# Which side chains suit a DUF3168 protein?

A tyrosine sits on a helix beside a strand rich in leucine and glutamine, with several arginines nearby. This is the site on our target, a DUF3168 domain-containing protein from an unclassified Phyllobacterium. The binder is an 89-residue minibinder. Every structure here is predicted, and every verdict on binding is computed from those structures, not measured.

Target sequence: MSAGLALQAALLARLGGEPALAALVGGRIFDRVPPGAAFPHVALGPAAIYDCSTGTERGWEHLFTINVWQRALGRRSTYEIMAAIEAALAPARLDLGRYRLVTLDLQQLQARAEDGRDGYGGTMRYRAVTEDGA

Starting binder: MKKVLDVVGVVELNISRKEKAKLSDEELARLAKEALKKFLKENGAEKGSNVKIEAEVKSDRVEVFIREYDEDGEEIDMNRKVIYLPKKQ

Folding the sequences together gives this model.
Amino acid sequence: MSAGLALQAALLARLGGEPALAALVGGRIFDRVPPGAAFPHVALGPAAIYDCSTGTERGWEHLFTINVWQRALGRRSTYEIMAAIEAALAPARLDLGRYRLVTLDLQQLQARAEDGRDGYGGTMRYRAVTEDGA
Amino acid sequence: MKKVLDVVGVVELNISRKEKAKLSDEELARLAKEALKKFLKENGAEKGSNVKIEAEVKSDRVEVFIREYDEDGEEIDMNRKVIYLPKKQ
Repeated sequence: MSAGLALQAALLARLGGEPALAALVGGRIFDRVPPGAAFPHVALGPAAIYDCSTGTERGWEHLFTINVWQRALGRRSTYEIMAAIEAALAPARLDLGRYRLVTLDLQQLQARAEDGRDGYGGTMRYRAVTEDGA
Repeated sequence: MKKVLDVVGVVELNISRKEKAKLSDEELARLAKEALKKFLKENGAEKGSNVKIEAEVKSDRVEVFIREYDEDGEEIDMNRKVIYLPKKQ
């Protein structure tokens, strides 16, 4: 199992196990959003994965997004969901099996109204560094 | 008609990883604010704009908030950039 797949699985497990997030989106936390998924929901975007280029550590850098999709409920609901995601990931503790999580850092967070009142979206950009097990 | 400025972007500090590691929290916050102001100015953000820029310095990071408001004072865009400070070596 690759570091990227291990991280994705661990993120889904951590977010799916967070009661505050479940209260807001139910079980609607996806790596592949089903057609016609109900709102609100959380989508884990694909990761861009890079080798550690300096050569001082054997590991991988993962750049990924978590997207929040909401309709009709506006800004407050979107902020609440993003805050719950941020709180869940803040300890930077994930079970990656044979990989070790070195960092898990929120880089950017954006919330934006869509034209009219039909939706509100959120995007959270994360950077993670994993290392192969000893 | 008042222009709502549609400039919310990633402002990248033009410093290397080595330079970032040598800067104090306060210096990084100042650089982030200056870079953001320059970016907004070059893109016309200061004139006729309902954009507010704030920075918060924390022990391990600088957070820069860019908020945009409509004519009624309602927030329609918020962008938070996080610049992590190096740990003490």

The binder's third strand pairs with the target's strand: binder Ile76, Met78, Arg80 and Val82 form backbone hydrogen bonds with target Ala113, Ala111, Leu109 and Gln107, respectively. All swaps are in the binder, and each mutant is built from and compared with the template, the best design so far.

## Mutant 1

After Arg67→Asn/Arg80→Glu/Val82→Ala, how well does this binder bind?

Result: Far less well, by prediction, and no reliable pose emerges. In the template, Arg80 forms a salt bridge with target Glu86, Val82 rests against target Leu106 and Gln107, and Arg67 only grazes target Tyr79. Glutamate plausibly turns attraction into repulsion while alanine gives up packing, though the effects cannot be separated.

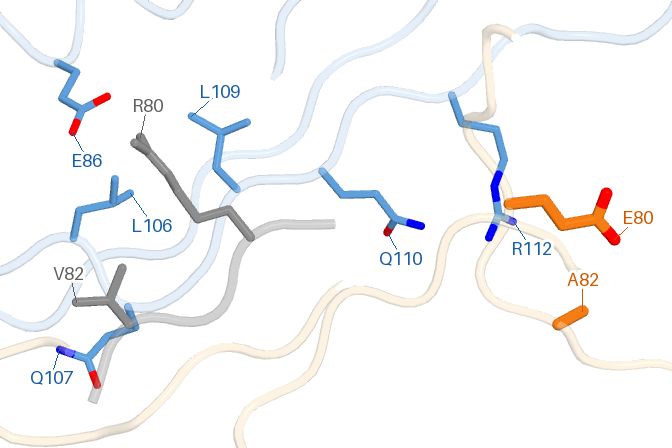
Arg80→Glu/Val82→Ala laid onto the template's pose, with old side chains gray, new ones orange and target residues, including Glu86, Leu106 and Gln107, blue. Throughout, dashed lines are the polar contacts of just the one model drawn; the discussion ignores those that don't recur across predictions.

## Mutant 2

If the template acquires Glu75→Thr/Asp77→Tyr/Tyr84→Ala, which way does binding move?

Result: Sharply downward, the prediction says, leaving the binder's placement uncertain. Binder Glu75 and Asp77 originally hydrogen-bond to target Tyr79 and Gln110, respectively, while binder Tyr84 lies against target Asp105 and Leu106. Threonine may be too short to reach the helix, and alanine cannot cover what an aromatic ring covers.

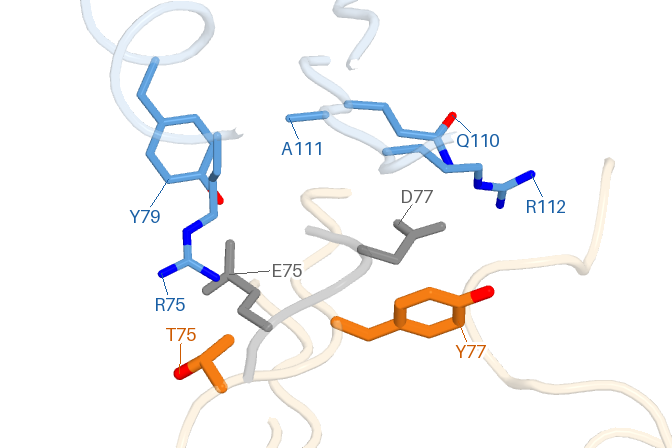
Glu75→Thr/Asp77→Tyr laid onto the template's pose, near target Arg75, Tyr79, Gln110 and Arg112.

## Mutant 3

Does Met78→Leu/Asn79→Gln leave affinity intact?

Result: No, predicted affinity drops, and the pose is unreliable. The template's Met78 nestles against target Tyr79 and Leu109, and its Asn79 hydrogen-bonds to target Gln108. Both swaps conserve chemistry but alter shape: leucine branches where methionine is slender, and glutamine adds a carbon. Either could disturb the fit between the strands.

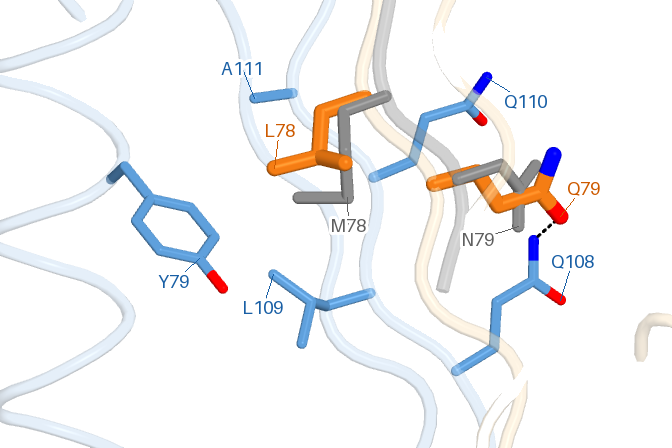
Met78→Leu/Asn79→Gln beside target Tyr79, Gln108, Leu109 and Gln110.

## Mutant 4

With Ile76→Ala/Asp77→Arg, does the binder hold the target any differently?

Result: Yes, it is predicted to hold on better, and this mutant becomes the template. Binder position 76 keeps its backbone bond to target Ala113. Binder Arg77 lies against target Arg112, as aspartate does, but gives up a hydrogen bond to target Gln110 and brings two positive charges together. These contacts do not explain the gain.

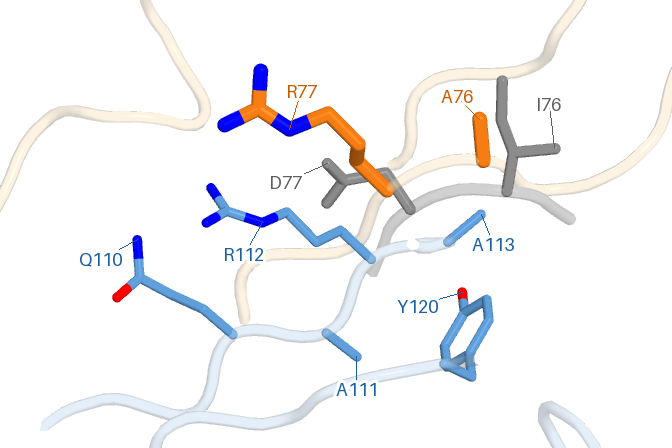
Ile76→Ala/Asp77→Arg beside target Gln110, Arg112 and Ala113.

## Mutant 5

Does Glu75→Ala/Arg77→Tyr bring stronger binding than the template's?

Result: No, modelled binding weakens greatly. Binder Ala75 loses the glutamate's hydrogen bonds to target Tyr79 and Arg75 and merely brushes the surface. Binder Tyr77 still leans on target Arg112, while binder Tyr84 stops packing against target Leu106. A weaker link to the helix is a plausible cause, though the new tyrosine may contribute.

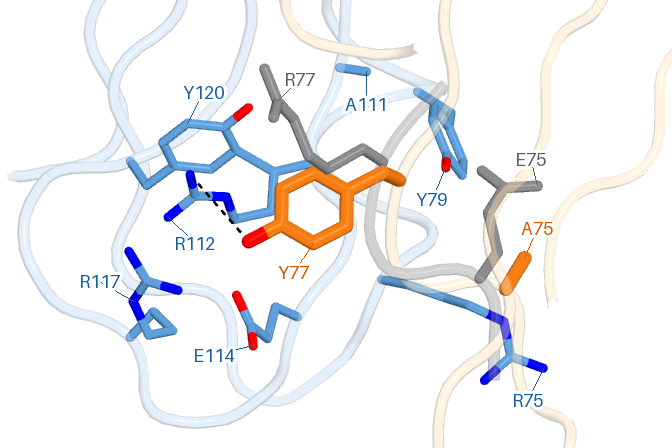
Glu75→Ala/Arg77→Tyr beside target Arg75, Tyr79 and Arg112.

## Mutant 6

Should Arg77→Leu/Arg80→Gly be carried forward?

Result: No; it is predicted to undermine binding badly, with no trustworthy pose. Glycine has no side chain to replace binder Arg80's salt bridge with target Glu86 or its packing against target Leu109, and its flexibility tends to destabilize strands. What leucine does beside target Arg112 is unresolved.

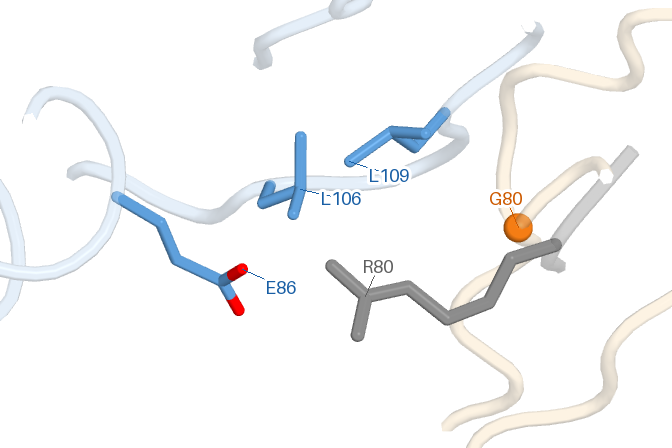
Arg80→Gly laid onto the template's pose, near target Glu86, Leu106 and Leu109.

## Mutant 7

After Val8→Ile/Ala76→Ile/Lys81→Phe, how well does the binder bind?

Result: Better, by prediction, so this is the new template. Binder Ile8 touches target Arg125, as valine does, and the restored Ile76 keeps the backbone bond to target Ala113. Binder Phe81 rests on target Gln108 without lysine's hydrogen bond, while binder Asn79 stops packing there. Larger nonpolar side chains may bury more surface, but no single swap can take the credit.

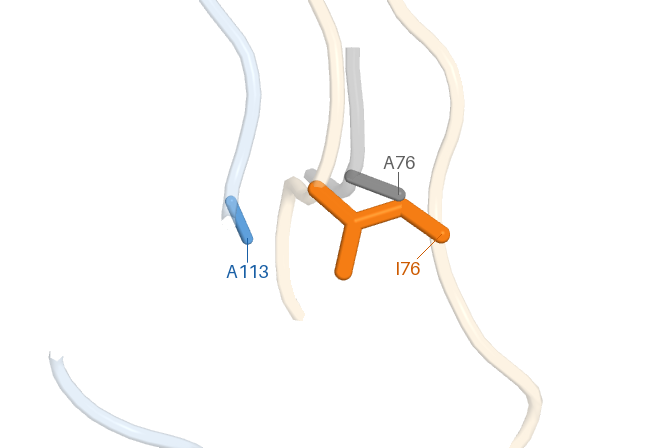
Ala76→Ile beside target Ala113.

## Mutant 8

Suppose the template takes on Ile8→Asn/Met78→Leu: where does binding go?

Result: Downward, in the prediction. Binder Asn8 loses isoleucine's contact with target Arg125, and binder Leu5 loses its backbone bond to target Gln110, although new hydrogen bonds to target Gln108 and Arg75 appear elsewhere. Binder Leu78 keeps methionine's contacts with target Tyr79 and Ala111. The visible losses suggest a loosened N-terminal loop, without clearing leucine.

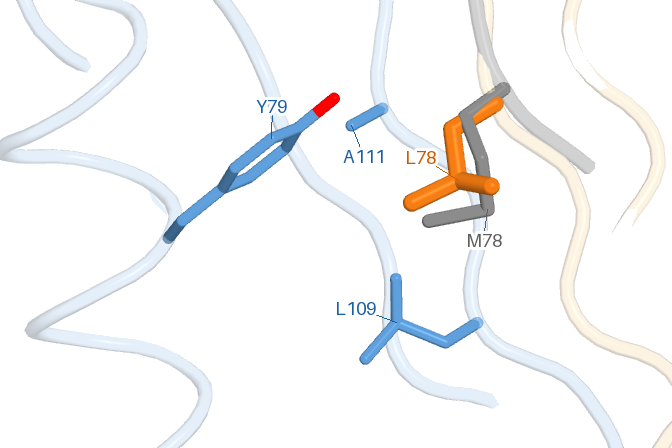
Met78→Leu beside target Tyr79, Leu109 and Ala111.

## Mutant 9

Is affinity unchanged by Ile8→Leu/Asn79→Phe?

Result: No, computed affinity falls steeply. The pose shifts, binder Leu8 makes no lasting contact, and binder Leu5 loses its backbone bond to target Gln110. Binder Phe79 still lies against target Gln110 but cannot supply asparagine's hydrogen bond to target Gln108. Both that polar link and isoleucine's particular shape may matter.

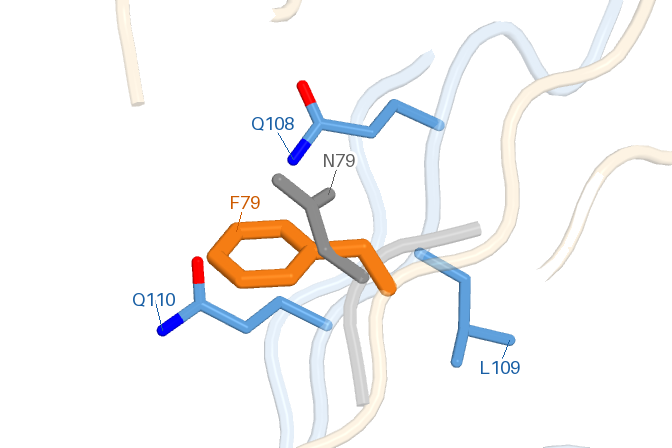
Asn79→Phe beside target Gln108, Leu109 and Gln110.

## Mutant 10

Does Leu5→Asn/Glu63→Met change the binder's grip?

Result: Yes, its predicted grip is far weaker. Methionine removes a negative charge near target Glu86, which looks helpful, but the binder shifts. Its position 5 backbone bond moves from target Gln110 to Gln108, and its Ile8 leaves target Arg125 for Gln107 and Gln108. Hydrogen bonds to target Tyr79 and Ala113 disappear, apparently costing more than the new contacts repay.

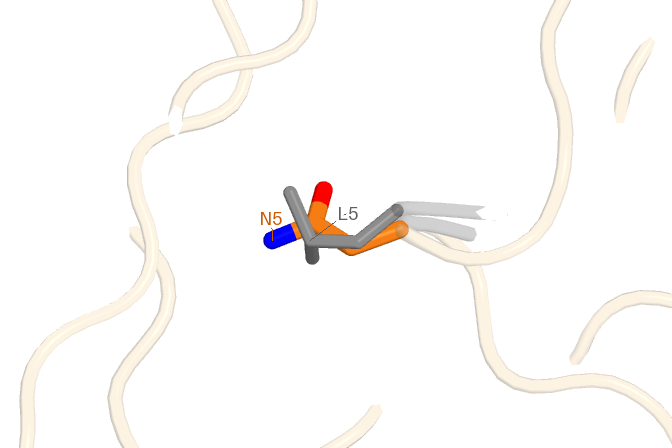
Leu5→Asn, with the old binder laid onto the new pose and no target residue close enough to draw.

## Mutant 11

Does Asp6→Asn/Ile8→Ser strengthen binding?

Result: No, binding is expected to be much weaker. The binder adopts a different pose, in which neither new residue keeps contact with the target. The template's Asp6 only skims target Gln110, so losing Ile8's packing against target Arg125 seems the likelier cause. Small, polar serine offers little to the hydrocarbon stem of an arginine.

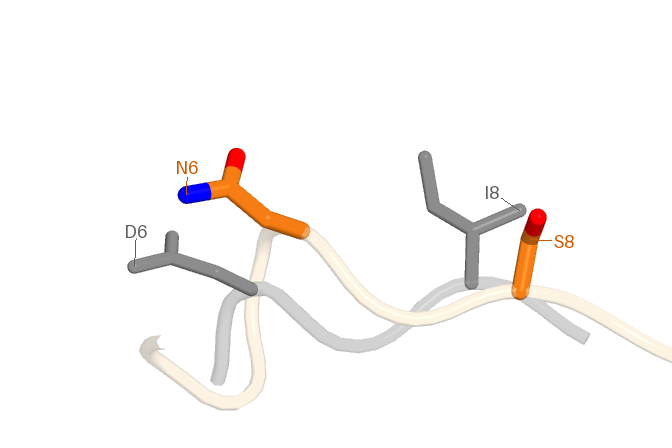
Asp6→Asn/Ile8→Ser, with the old binder laid onto the new pose and no target residue within drawing range.

## Mutant 12

Does Asn79→His/Arg80→Gln/Phe81→Ser belong in the template?

Result: No; predicted binding suffers heavily, and the binder cannot be placed with confidence. In the template, Asn79 and Phe81 both engage target Gln108, while Arg80 pairs with target Glu86. Neutral glutamine cannot make that salt bridge, serine lacks the ring's surface, and histidine may misplace the hydrogen bond.

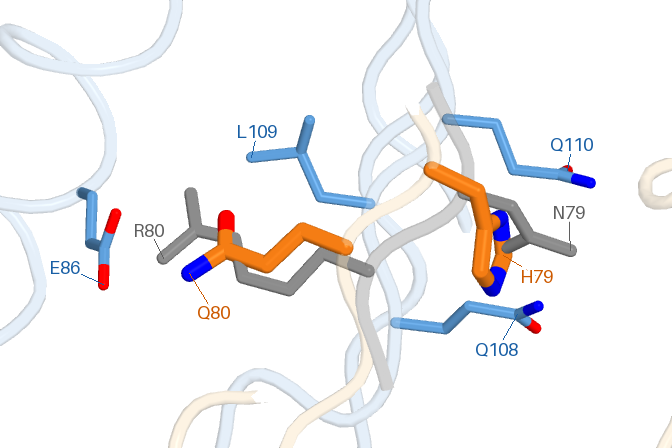
Asn79→His/Arg80→Gln laid onto the template's pose, near target Glu86, Gln108, Leu109 and Gln110.

## Mutant 13

How well does the binder bind after Gly9→Thr/Phe81→His?

Result: Much less well, according to the prediction. Target Gln108 loses both the backbone bond from binder Gly9 and the packing from binder Phe81. The pose shifts, and binder Leu5 and Ile8 lose their contacts too. The loop may need glycine's backbone freedom, or the smaller, more polar histidine may be a poor substitute for phenylalanine.

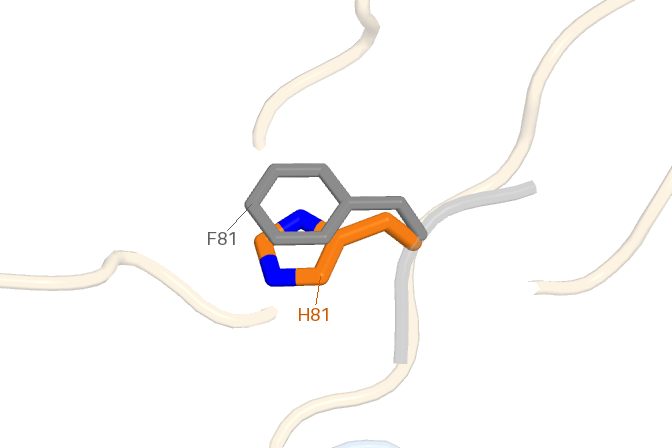
Phe81→His, with the old binder laid onto the new pose and no target residue near enough to show.

## Mutant 14

In which direction would Leu5→Ile/Met78→Leu move binding?

Result: A long way down, as computed. Binder Ile5 loses the backbone bond to target Gln110, the pose shifts, and binder Val82 no longer packs against target Gln107. Binder Leu78 again preserves methionine's contacts. Isoleucine branches next to the backbone and may reshape the loop, although Met78→Leu has now appeared in three setbacks.

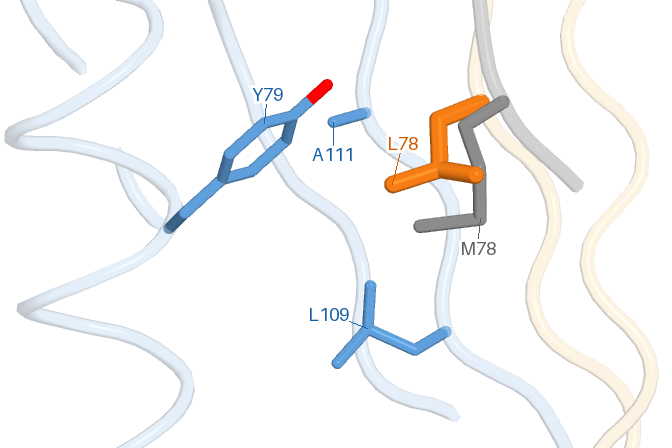
Met78→Leu with target Tyr79, Leu109 and Ala111.

## Mutant 15

Does affinity stay the same with Ile8→Met/Glu75→Met?

Result: No, modelled affinity drops sharply, and the binder sits in a different pose. Its Met8 reaches target Gln108 as well as Arg125, and its Met75 bonds to target Tyr79 through the backbone. Contacts persist, so they explain little, though glutamate's carboxylate may help to orient the template.

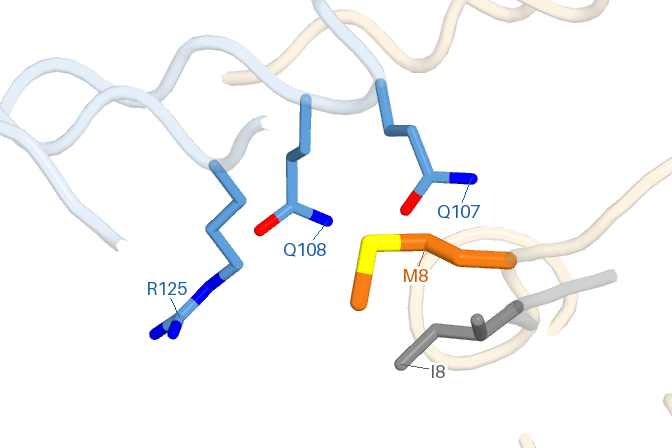
Ile8→Met near target Gln107, Gln108 and Arg125, with the old binder laid onto the new pose.

## Mutant 16

If we swap in Phe81→Thr/Tyr84→Asn, does the binder hold on differently?

Result: Yes, its hold is predicted to be far looser. Binder Thr81 scarcely reaches target Gln107 and Gln108, and binder Asn84 loses tyrosine's contacts with target Asp105 and Leu106. Binder Asn79 also loses its hydrogen bond, and Val82 its packing against target Leu106. Removing both rings probably leaves this end of the strand poorly supported.

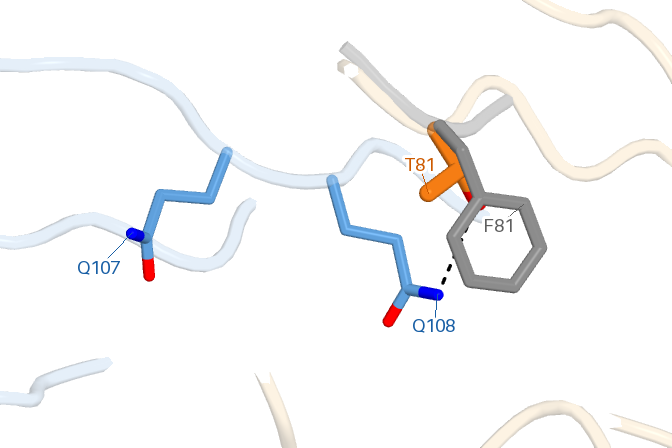
Phe81→Thr beside target Gln107 and Gln108.

## Mutant 17

Does Glu63→Asp/Asp72→Glu give stronger binding than the template's?

Result: Yes, stronger binding is predicted, and both swaps are kept. Binder Glu72 forms a salt bridge with target Arg117, where aspartate has no lasting contact, and binder Glu74 gains one with target Arg75. Binder Asp63 remains near the like charge of target Glu86. Lengthening one acid may improve its reach while shortening the other eases repulsion, but neither is tested alone.

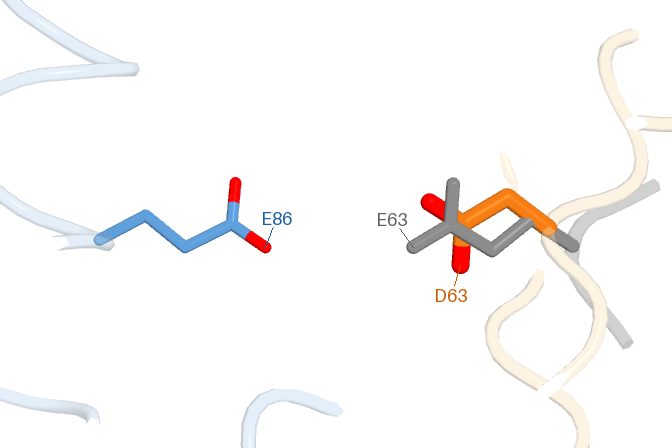
Glu63→Asp beside target Glu86.

## Which design comes out best?

Mutant 17 does, with far better predicted binding than the start. It carries Val8→Ile/Glu63→Asp/Asp72→Glu/Asp77→Arg/Lys81→Phe, and position 76 is back to its original isoleucine.

Final binder: MKKVLDVIGVVELNISRKEKAKLSDEELARLAKEALKKFLKENGAEKGSNVKIEAEVKSDRVDVFIREYDEEGEEIRMNRFVIYLPKKQ

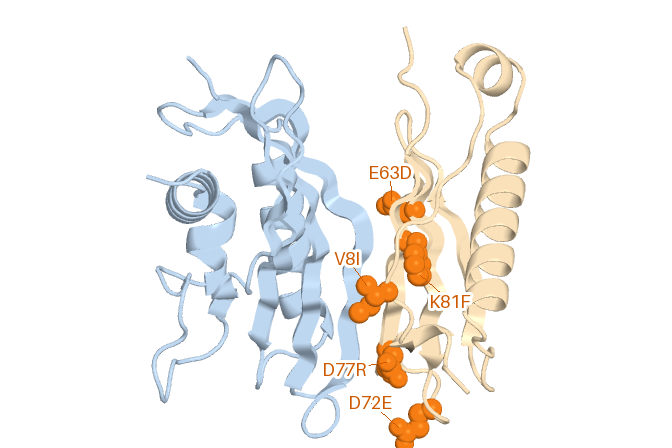
The final complex, with the target pale blue, the binder pale orange and side chains that differ from the start as orange spheres.

## What does this target want from a binder?

The predictions favor a strand that pairs with the target's through binder positions 76, 78, 80 and 82. Every mutant combines swaps, so individual side-chain preferences are inferences. Along the binder strand, they point to flexible Met78 against target Tyr79, polar Asn79 and aromatic Phe81 at target Gln108, positive Arg80 opposite target Glu86, and nonpolar Val82 and aromatic Tyr84 over target Leu106. Binder position 76 accepts alanine or isoleucine. At 77, arginine accompanies a gain despite facing target Arg112, whereas tyrosine and leucine appear only in losses.

Two binder loops support the strand. One is best kept acidic, with Asp70 and Glu72 meeting target Arg117, Glu74 meeting target Arg75, and Glu75 hydrogen-bonding to target Tyr79 and Tyr120. The other offers backbone bonds from Leu5, Val7 and Gly9 to target Gln110 and Gln108, and sets a beta-branched hydrophobic side chain, Ile8, against target Arg125.

The predictions argue against removing the charge at binder positions 75 or 80, shrinking the rings at 81 and 84, or disturbing the N-terminal loop. Even mild-looking swaps deserve caution: Met78→Leu, Ile8→Leu and Leu5→Ile occur only in mutants with weaker predicted binding.